Target, a bacterial barstar (barnase inhibitor) domain-containing protein: MATVQLAGDRITDWDSFHTESAQAFGFPDFYGRNMDAWVDCLSYLRDDEGMCRFKLKPKEVLTIEISHSADLHKRLPDLVEDVEFCCTAINDRCEDYGEPPVIELVWK

Starting binder, a nanobody: QLQLVESGGGLVQAGGSMRLSCAASRNIGSFFTGWHRQAPGKQRELVAKIFVSLTLYADSVKGRFTISRDNTKNTVYLQMNSLKVEDTAVYYCAARESGNGDSYWGQGTQVTVSS

Backbone model:
Amino acid sequence: MATVQLAGDRITDWDSFHTESAQAFGFPDFYGRNMDAWVDCLSYLRDDEGMCRFKLKPKEVLTIEISHSADLHKRLPDLVEDVEFCCTAINDRCEDYGEPPVIELVWK
Amino acid sequence: QLQLVESGGGLVQAGGSMRLSCAASRNIGSFFTGWHRQAPGKQRELVAKIFVSLTLYADSVKGRFTISRDNTKNTVYLQMNSLKVEDTAVYYCAARESGNGDSYWGQGTQVTVSS
Repeated sequence: MATVQLAGDRITDWDSFHTESAQAFGFPDFYGRNMDAWVDCLSYLRDDEGMCRFKLKPKEVLTIEISHSADLHKRLPDLVEDVEFCCTAINDRCEDYGEPPVIELVWK
Repeated sequence: QLQLVESGGGLVQAGGSMRLSCAASRNIGSFFTGWHRQAPGKQRELVAKIFVSLTLYADSVKGRFTISRDNTKNTVYLQMNSLKVEDTAVYYCAARESGNGDSYWGQGTQVTVSS
């Protein structure tokens, strides 16, 4: 099982969220640092030519663990909402294609 | 700022269809946009939300409603099929720009589904 960890206490704003994401997922240097780009990079996890360091096997799941999440919820509620939406919607798109969910979001 | 104007609501028979439109005053390509509804005596609830190519639906409307967006017209649509009396509500268009954007709401449009 593939797991990536983000330290919520290192996420102090949207800019730091994109920095921590790019480092943890291994996004390319040309990463656009917006939620459109974040979604795009995570949309090819099971593809041969992906946009991050994870290349999942069929039916394999990427677990995204975000630590210190209670404080993050308080400080950046819109960020948490957007991350939850994007992860849920990526999984729903997998279901539309008859594939199992690809992302498990864990708030620690 | 951003102004949102809903249209397309009205009276429709159960089992019927209706399309709501939400015209935005400027480009909304970088926005989370969607539809909420509030029935009499109930809390406002999310119906559908769209961001780029991603969509999310409330369980109660999944398979019956389709959200879509035309960025060339700065317009978000909600196609509502197989309407039920339970779908009767005021429908609101909402948008928020990703990454520190303000939230914007339309004035709402009434949808009434008669049996």

The target site is mostly helical, with hydrophobic Met35, Val39, Phe85 and Ala89, acidic Asp36, Asp78, Glu81 and Asp82, and basic Arg93. All structures and outcomes here are computed, not measured, and real binding may differ. Numbering is sequential along each chain. Each mutant is built on and compared with the reference, the best design so far.

## Mutant 1

Problem: Would Phe51→His make the binder better?

Solution: Probably not; it looks far worse. In CDR2, Phe51 rests against target Met35, Asp36, Phe85 and Cys86. With histidine no reliable complex is predicted, suggesting that this largely hydrophobic patch disfavors a polar ring.

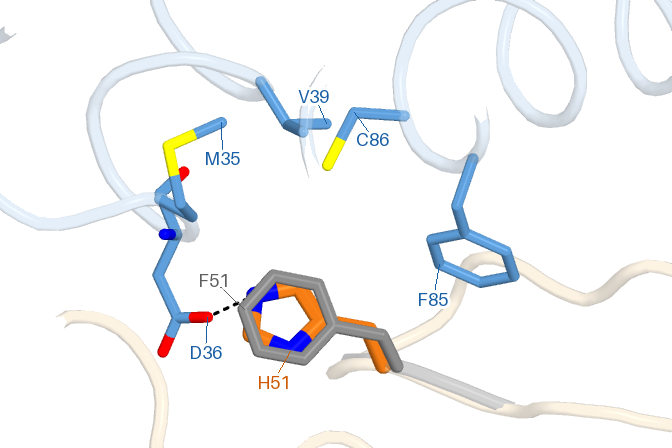
Phe51→His near target Met35 and Phe85, with the old side chain gray, the new one orange and target residues blue. These views use one predicted model apiece and draw its polar contacts as dashes; only those that persist from model to model count as bonds in the text.

## Mutant 2

Problem: What is the predicted effect of Ser53→Asp on binding?

Solution: Improvement. A hydrogen bond from CDR2 to target Arg93 becomes a salt bridge, and the added charge attraction likely explains the gain. This becomes the reference.

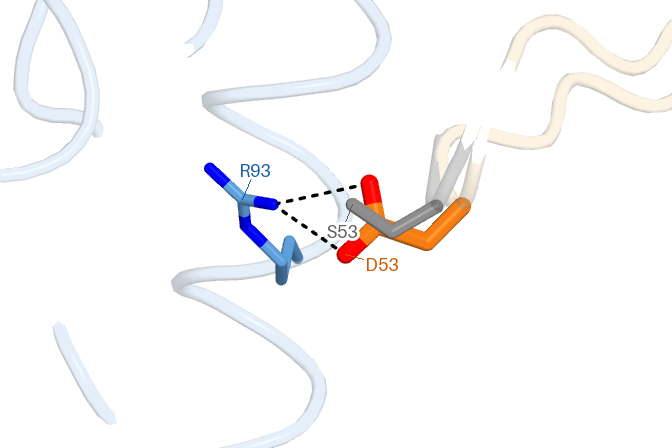
Ser53→Asp beside target Arg93.

## Mutant 3

Problem: After Val52→Phe, does predicted binding go down?

Solution: Yes, it does. Either CDR2 residue lies against target Asp36, but binder Leu54 now loses contact with target Cys86 and Ile90. The bulky ring may displace the loop.

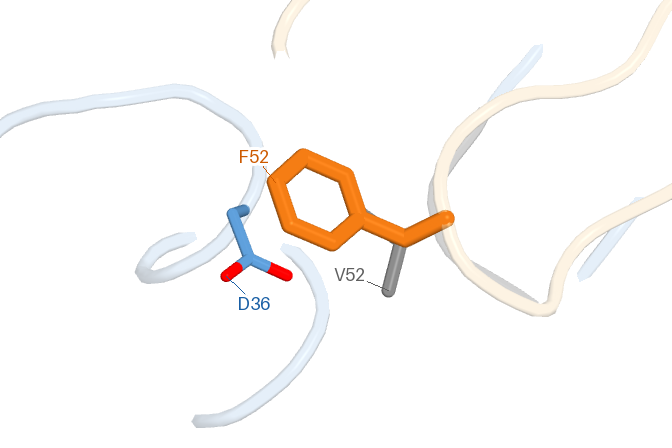
Val52→Phe beside target Asp36.

## Mutant 4

Problem: Would Val52→Thr/Leu56→Met/Ser98→Gly improve the binder?

Solution: Probably not; it looks much worse. In the reference, Val52 meets target Asp36, Leu56 meets target Phe85 and Thr88, and Ser98 in CDR3 meets target Met35. The mutant cannot be placed reliably, and no single mutation can be blamed.

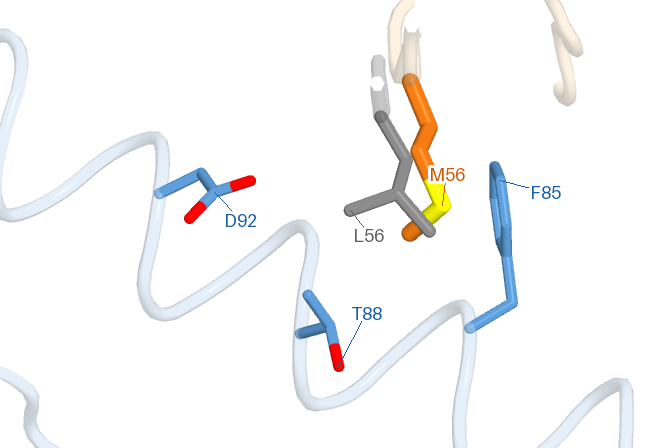
Leu56→Met near target Phe85, Thr88 and Asp92.

## Mutant 5

Problem: What verdict describes the expected binding effect of Val52→Thr/Leu56→Ile/Gly101→Ser?

Solution: Improvement. Thr52 stays against target Asp36, while Ile56 keeps target Phe85 and Thr88 and adds Ala89. In CDR3, Ser101 hydrogen-bonds to target Asp78, which glycine only grazes. These gains may outweigh the lost contact between binder Leu54 and target Cys86, though their shares cannot be separated. All three mutations enter the reference.

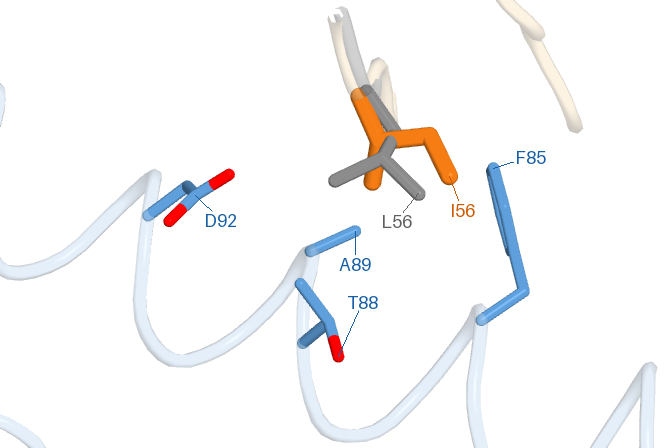
Leu56→Ile near target Phe85, Thr88 and Ala89.

## Mutant 6

Problem: Does modelled binding fall after Phe32→Ala?

Solution: Yes, sharply. Phe32 in CDR1 presses against target Asp82, Phe85 and Cys86. Alanine yields no dependable complex, probably because a methyl group cannot fill the ring's space.

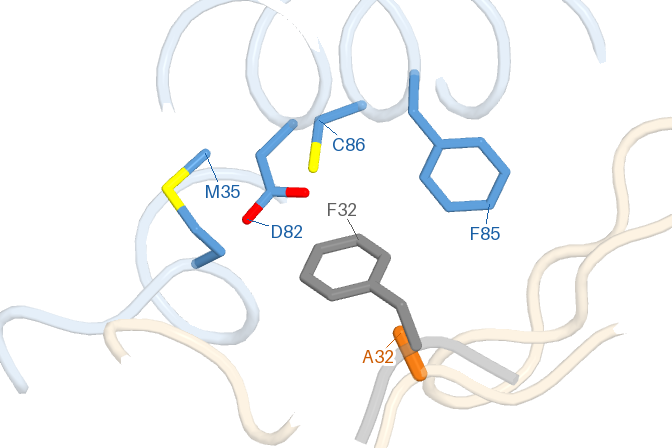
Phe32→Ala near target Asp82, Phe85 and Cys86.

## Mutant 7

Problem: Would Lys49→Asp make a better binder?

Solution: Probably not; it looks far worse. Lys49 in CDR2 forms a salt bridge with target Glu81 and leans on target Phe85. Aspartate leaves the binding mode uncertain, plausibly because it is shorter and repels the glutamate.

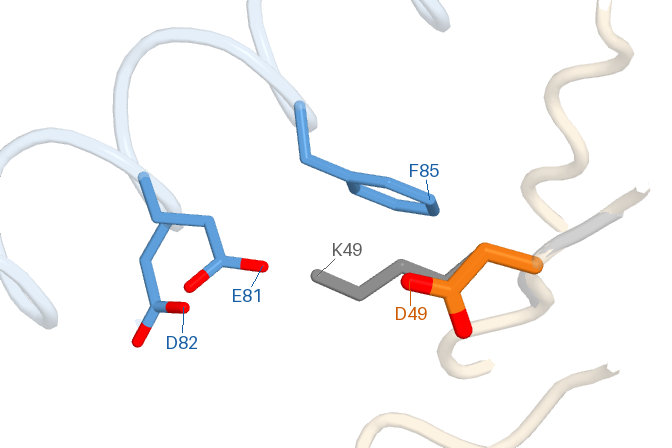
Lys49→Asp near target Glu81, Asp82 and Phe85.

## Mutant 8

Problem: Sum up the predicted binding consequence of Arg96→Tyr.

Solution: Decline. The drop is large, with no trustworthy placement. Arg96 in CDR3 forms salt bridges with target Asp78 and Asp82, and neutral tyrosine presumably cannot satisfy this acidic pair.

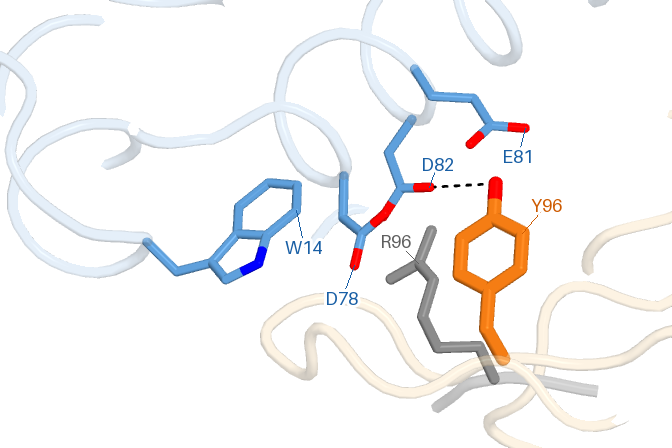
Arg96→Tyr near target Asp78 and Asp82.

## Mutant 9

Problem: After Asp53→Ser, is binding expected to weaken?

Solution: Yes, it is. The salt bridge to target Arg93 gives way to a glancing contact. This reversal of mutant 2 supports the value of a negative charge here.

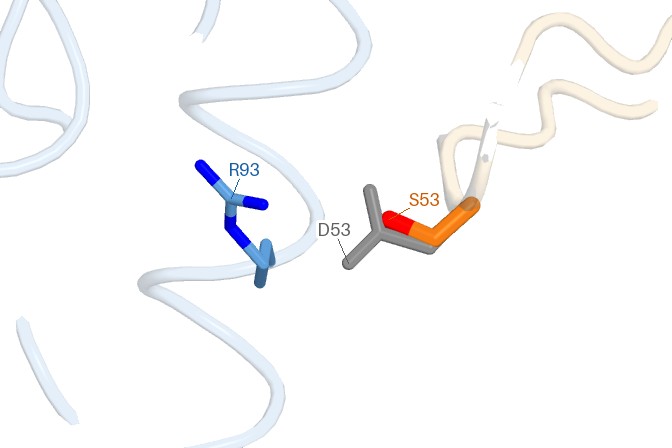
Asp53→Ser beside target Arg93.

## Mutant 10

Problem: Would Ser103→Thr improve the binder?

Solution: Probably not; it looks unchanged. Neither residue at this CDR3 position makes lasting contact with the target, so the extra methyl likely has nothing to engage. The reference keeps serine.

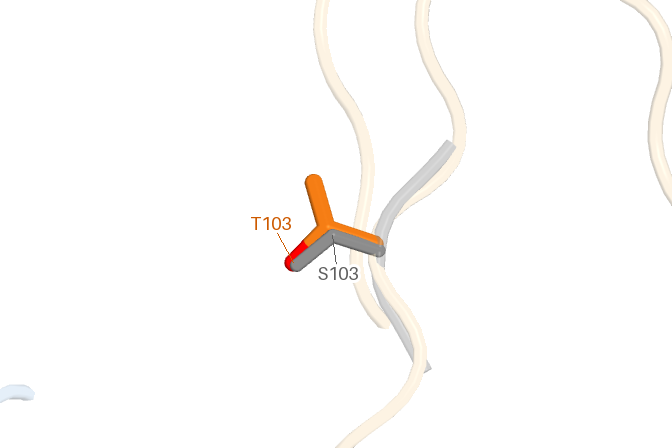
Ser103→Thr, with no target residue close enough to draw.

## Mutant 11

Problem: Give a verdict on the computed effect of Thr52→Asn on binding.

Solution: Decline. Threonine's packing against target Asp36 is exchanged for a hydrogen bond to the same residue. The contacts alone do not explain the loss, but a new hydrogen bond evidently guarantees no gain.

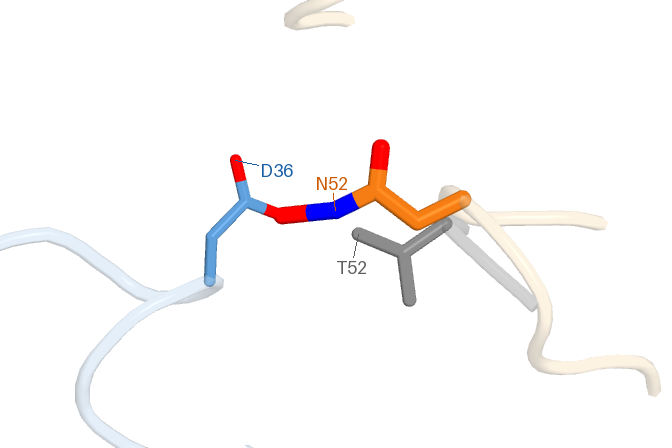
Thr52→Asn beside target Asp36.

## Mutant 12

Problem: Does Ser98→Asp lower predicted binding?

Solution: No, it raises it. Serine only brushes target Met35 in the reference, whereas aspartate sits against it and hydrogen-bonds to its backbone. This apparently outweighs the like charge of nearby target Asp82. The mutant becomes the reference.

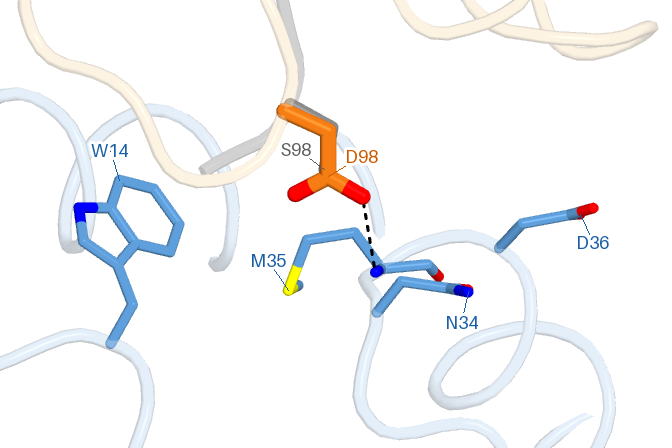
Ser98→Asp near target Asn34, Met35 and Asp36.

## Mutant 13

Problem: Would Leu54→Val/Ile56→Leu/Gly99→Ile make the binder better?

Solution: Probably not; it looks much worse, with no reliable complex. Leu54 and Ile56 together cover target Val39, Phe85, Thr88 and Ala89, while Gly99 in CDR3 skims target Trp14. Lost packing or new crowding could be responsible, but the effects are confounded.

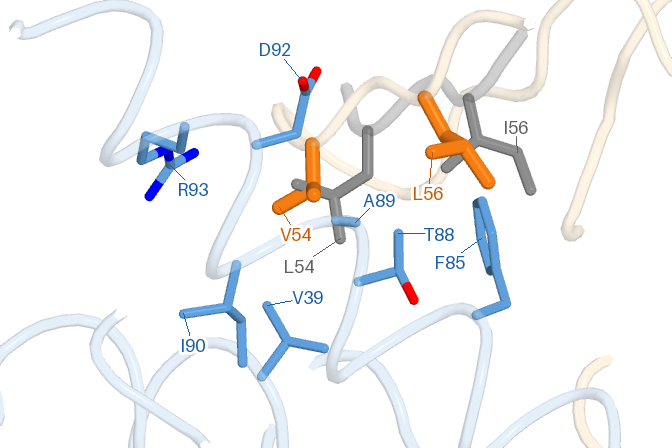
Leu54→Val/Ile56→Leu near target Val39, Phe85, Thr88 and Ala89.

## Mutant 14

Problem: What binding change is predicted for Phe32→Tyr?

Solution: None. Tyrosine keeps contact with target Asp82 and Phe85, though it loses Met35. Set beside the alanine result, this suggests that the ring is what matters. Phe32 stays.

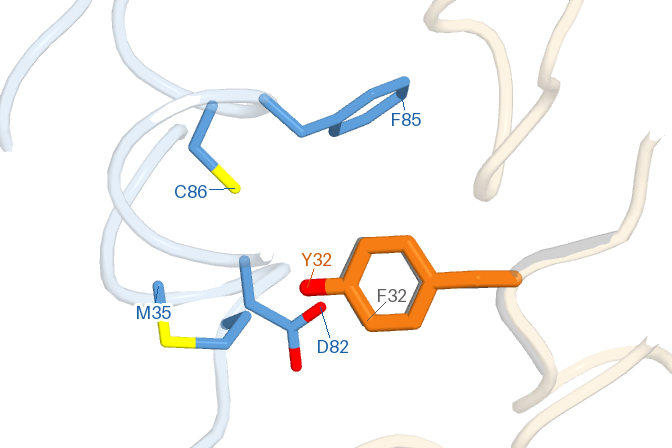
Phe32→Tyr near target Met35, Asp82 and Phe85.

## Mutant 15

Problem: After Gly99→Tyr, does modelled binding drop?

Solution: Yes, steeply, and the binder's placement becomes unclear. Glycine's faint contact with target Trp14 hardly explains this. The loop may need its flexibility or lack room for a large side chain.

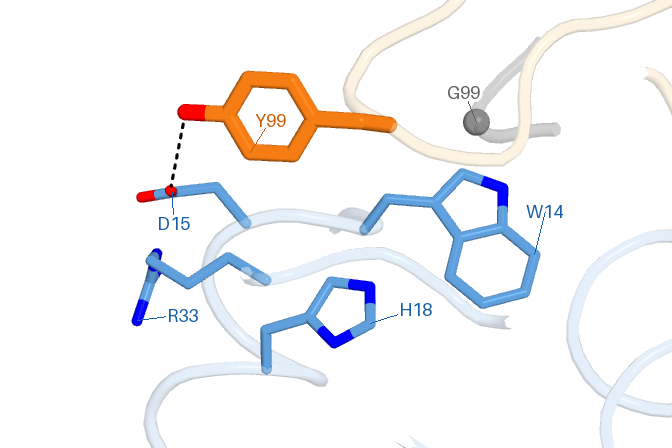
Gly99→Tyr near target Trp14, His18 and Arg33.

## Mutant 16

Problem: Would Ile50→Met give a better binder?

Solution: Probably not; it looks about the same. Both residues at this CDR2 position only graze target Phe85, so neither seems to contribute much. Ile50 stays.

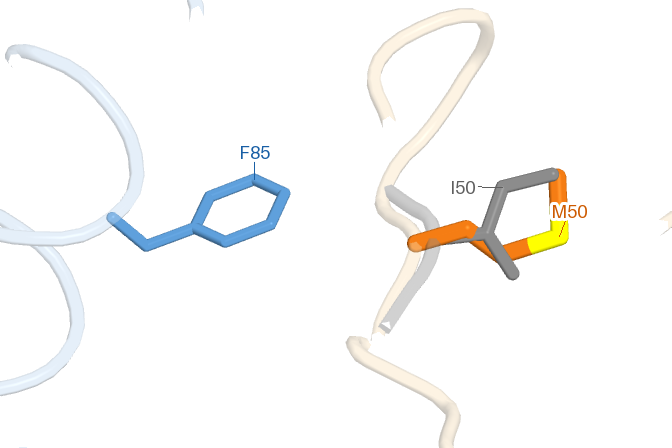
Ile50→Met beside target Phe85.

## Mutant 17

Problem: Describe the expected binding consequence of Asp98→Tyr.

Solution: Decline. The loss is severe, and no convincing complex emerges. Tyrosine probably forfeits aspartate's hydrogen bond to the target Met35 backbone. Since serine is tolerated without that bond, bulk is also a likely cause.

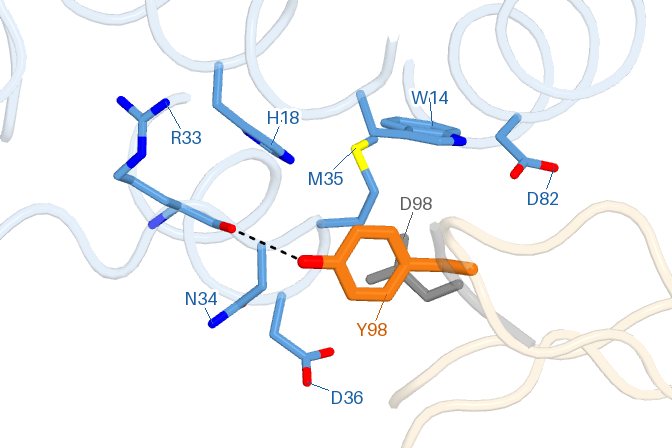
Asp98→Tyr near target Trp14, Met35 and Asp82.

## Mutant 18

Problem: Does predicted binding go down with Phe32→Ala/Lys49→Met/Asn100→Leu?

Solution: Yes, greatly, leaving the binding mode unresolved. The binder loses a ring against target Met35, Asp82 and Phe85, and the charge paired with target Glu81. Asn100 in CDR3 only brushes target Trp14 and Asp78. Phe32→Ala is very damaging alone and may suffice to explain this.

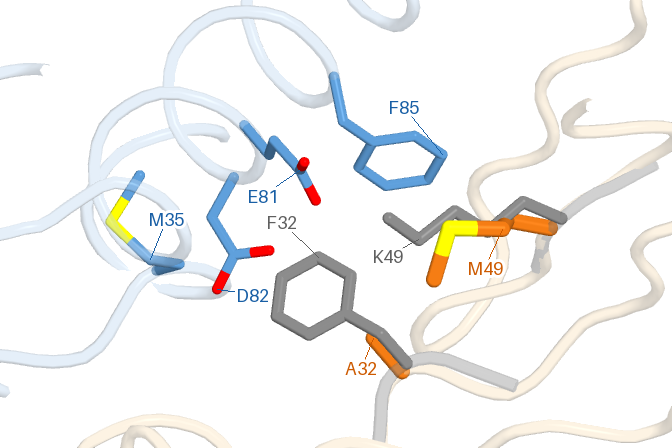
Phe32→Ala/Lys49→Met near target Met35, Glu81, Asp82 and Phe85.

## Mutant 19

Problem: Would Ile56→Trp improve the binder?

Solution: Probably not; it looks level. Tryptophan keeps target Phe85 but loses Thr88 and Ala89, its broad ring perhaps compensating. Ile56 stays.

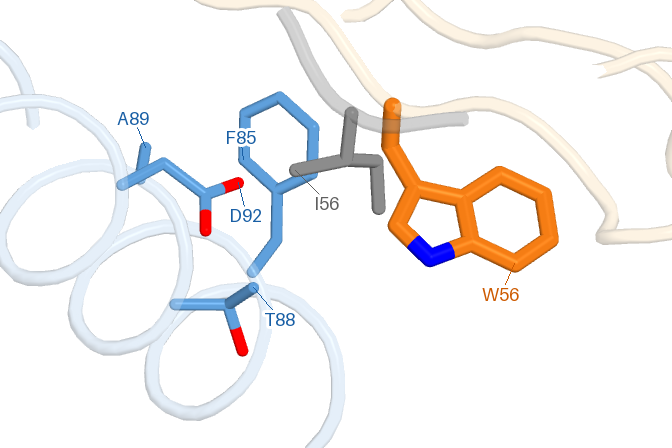
Ile56→Trp near target Phe85, Thr88 and Ala89.

## What this target wants

The best design is mutant 12, which carries Val52→Thr/Ser53→Asp/Leu56→Ile/Ser98→Asp/Gly101→Ser and is predicted to bind far better than the start.

Final sequence: QLQLVESGGGLVQAGGSMRLSCAASRNIGSFFTGWHRQAPGKQRELVAKIFTDLTIYADSVKGRFTISRDNTKNTVYLQMNSLKVEDTAVYYCAAREDGNSDSYWGQGTQVTVSS

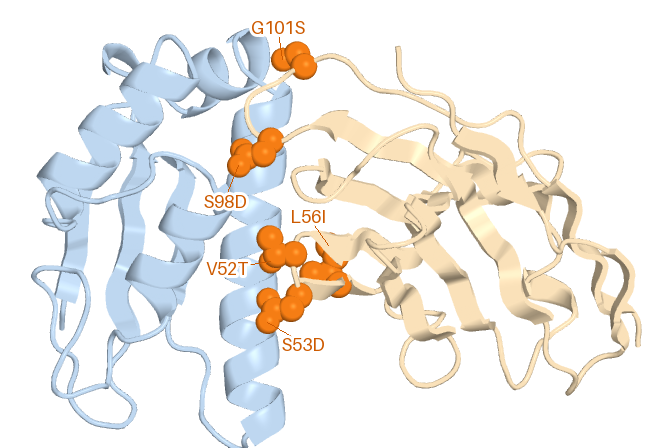
The final complex, with the target pale blue, the binder pale orange and side chains that differ from the start as orange spheres.

The predictions favor a hydrophobic cluster around target Phe85, built from phenylalanine or tyrosine at binder position 32, Phe51, Leu54 and a nonpolar residue such as isoleucine at 56.

Around it, they favor complementary charges: binder Lys49 for target Glu81, and binder Arg96 for target Asp78 and Asp82. Aspartate beats serine at binder position 53, although its salt bridge to target Arg93 is not among the final model's main contacts. Short hydrogen-bonding side chains suit CDR3, with Asp98 at the target Met35 backbone and Ser101, tested only in combination, at target Asp78.

On the binder, the predictions argue against removing the ring at 32, placing histidine at 51, or giving up the positive charges at 49 and 96. They also disfavor phenylalanine or asparagine at 52, where compact, branched threonine or valine fits, and bulky tyrosine at 98 or 99.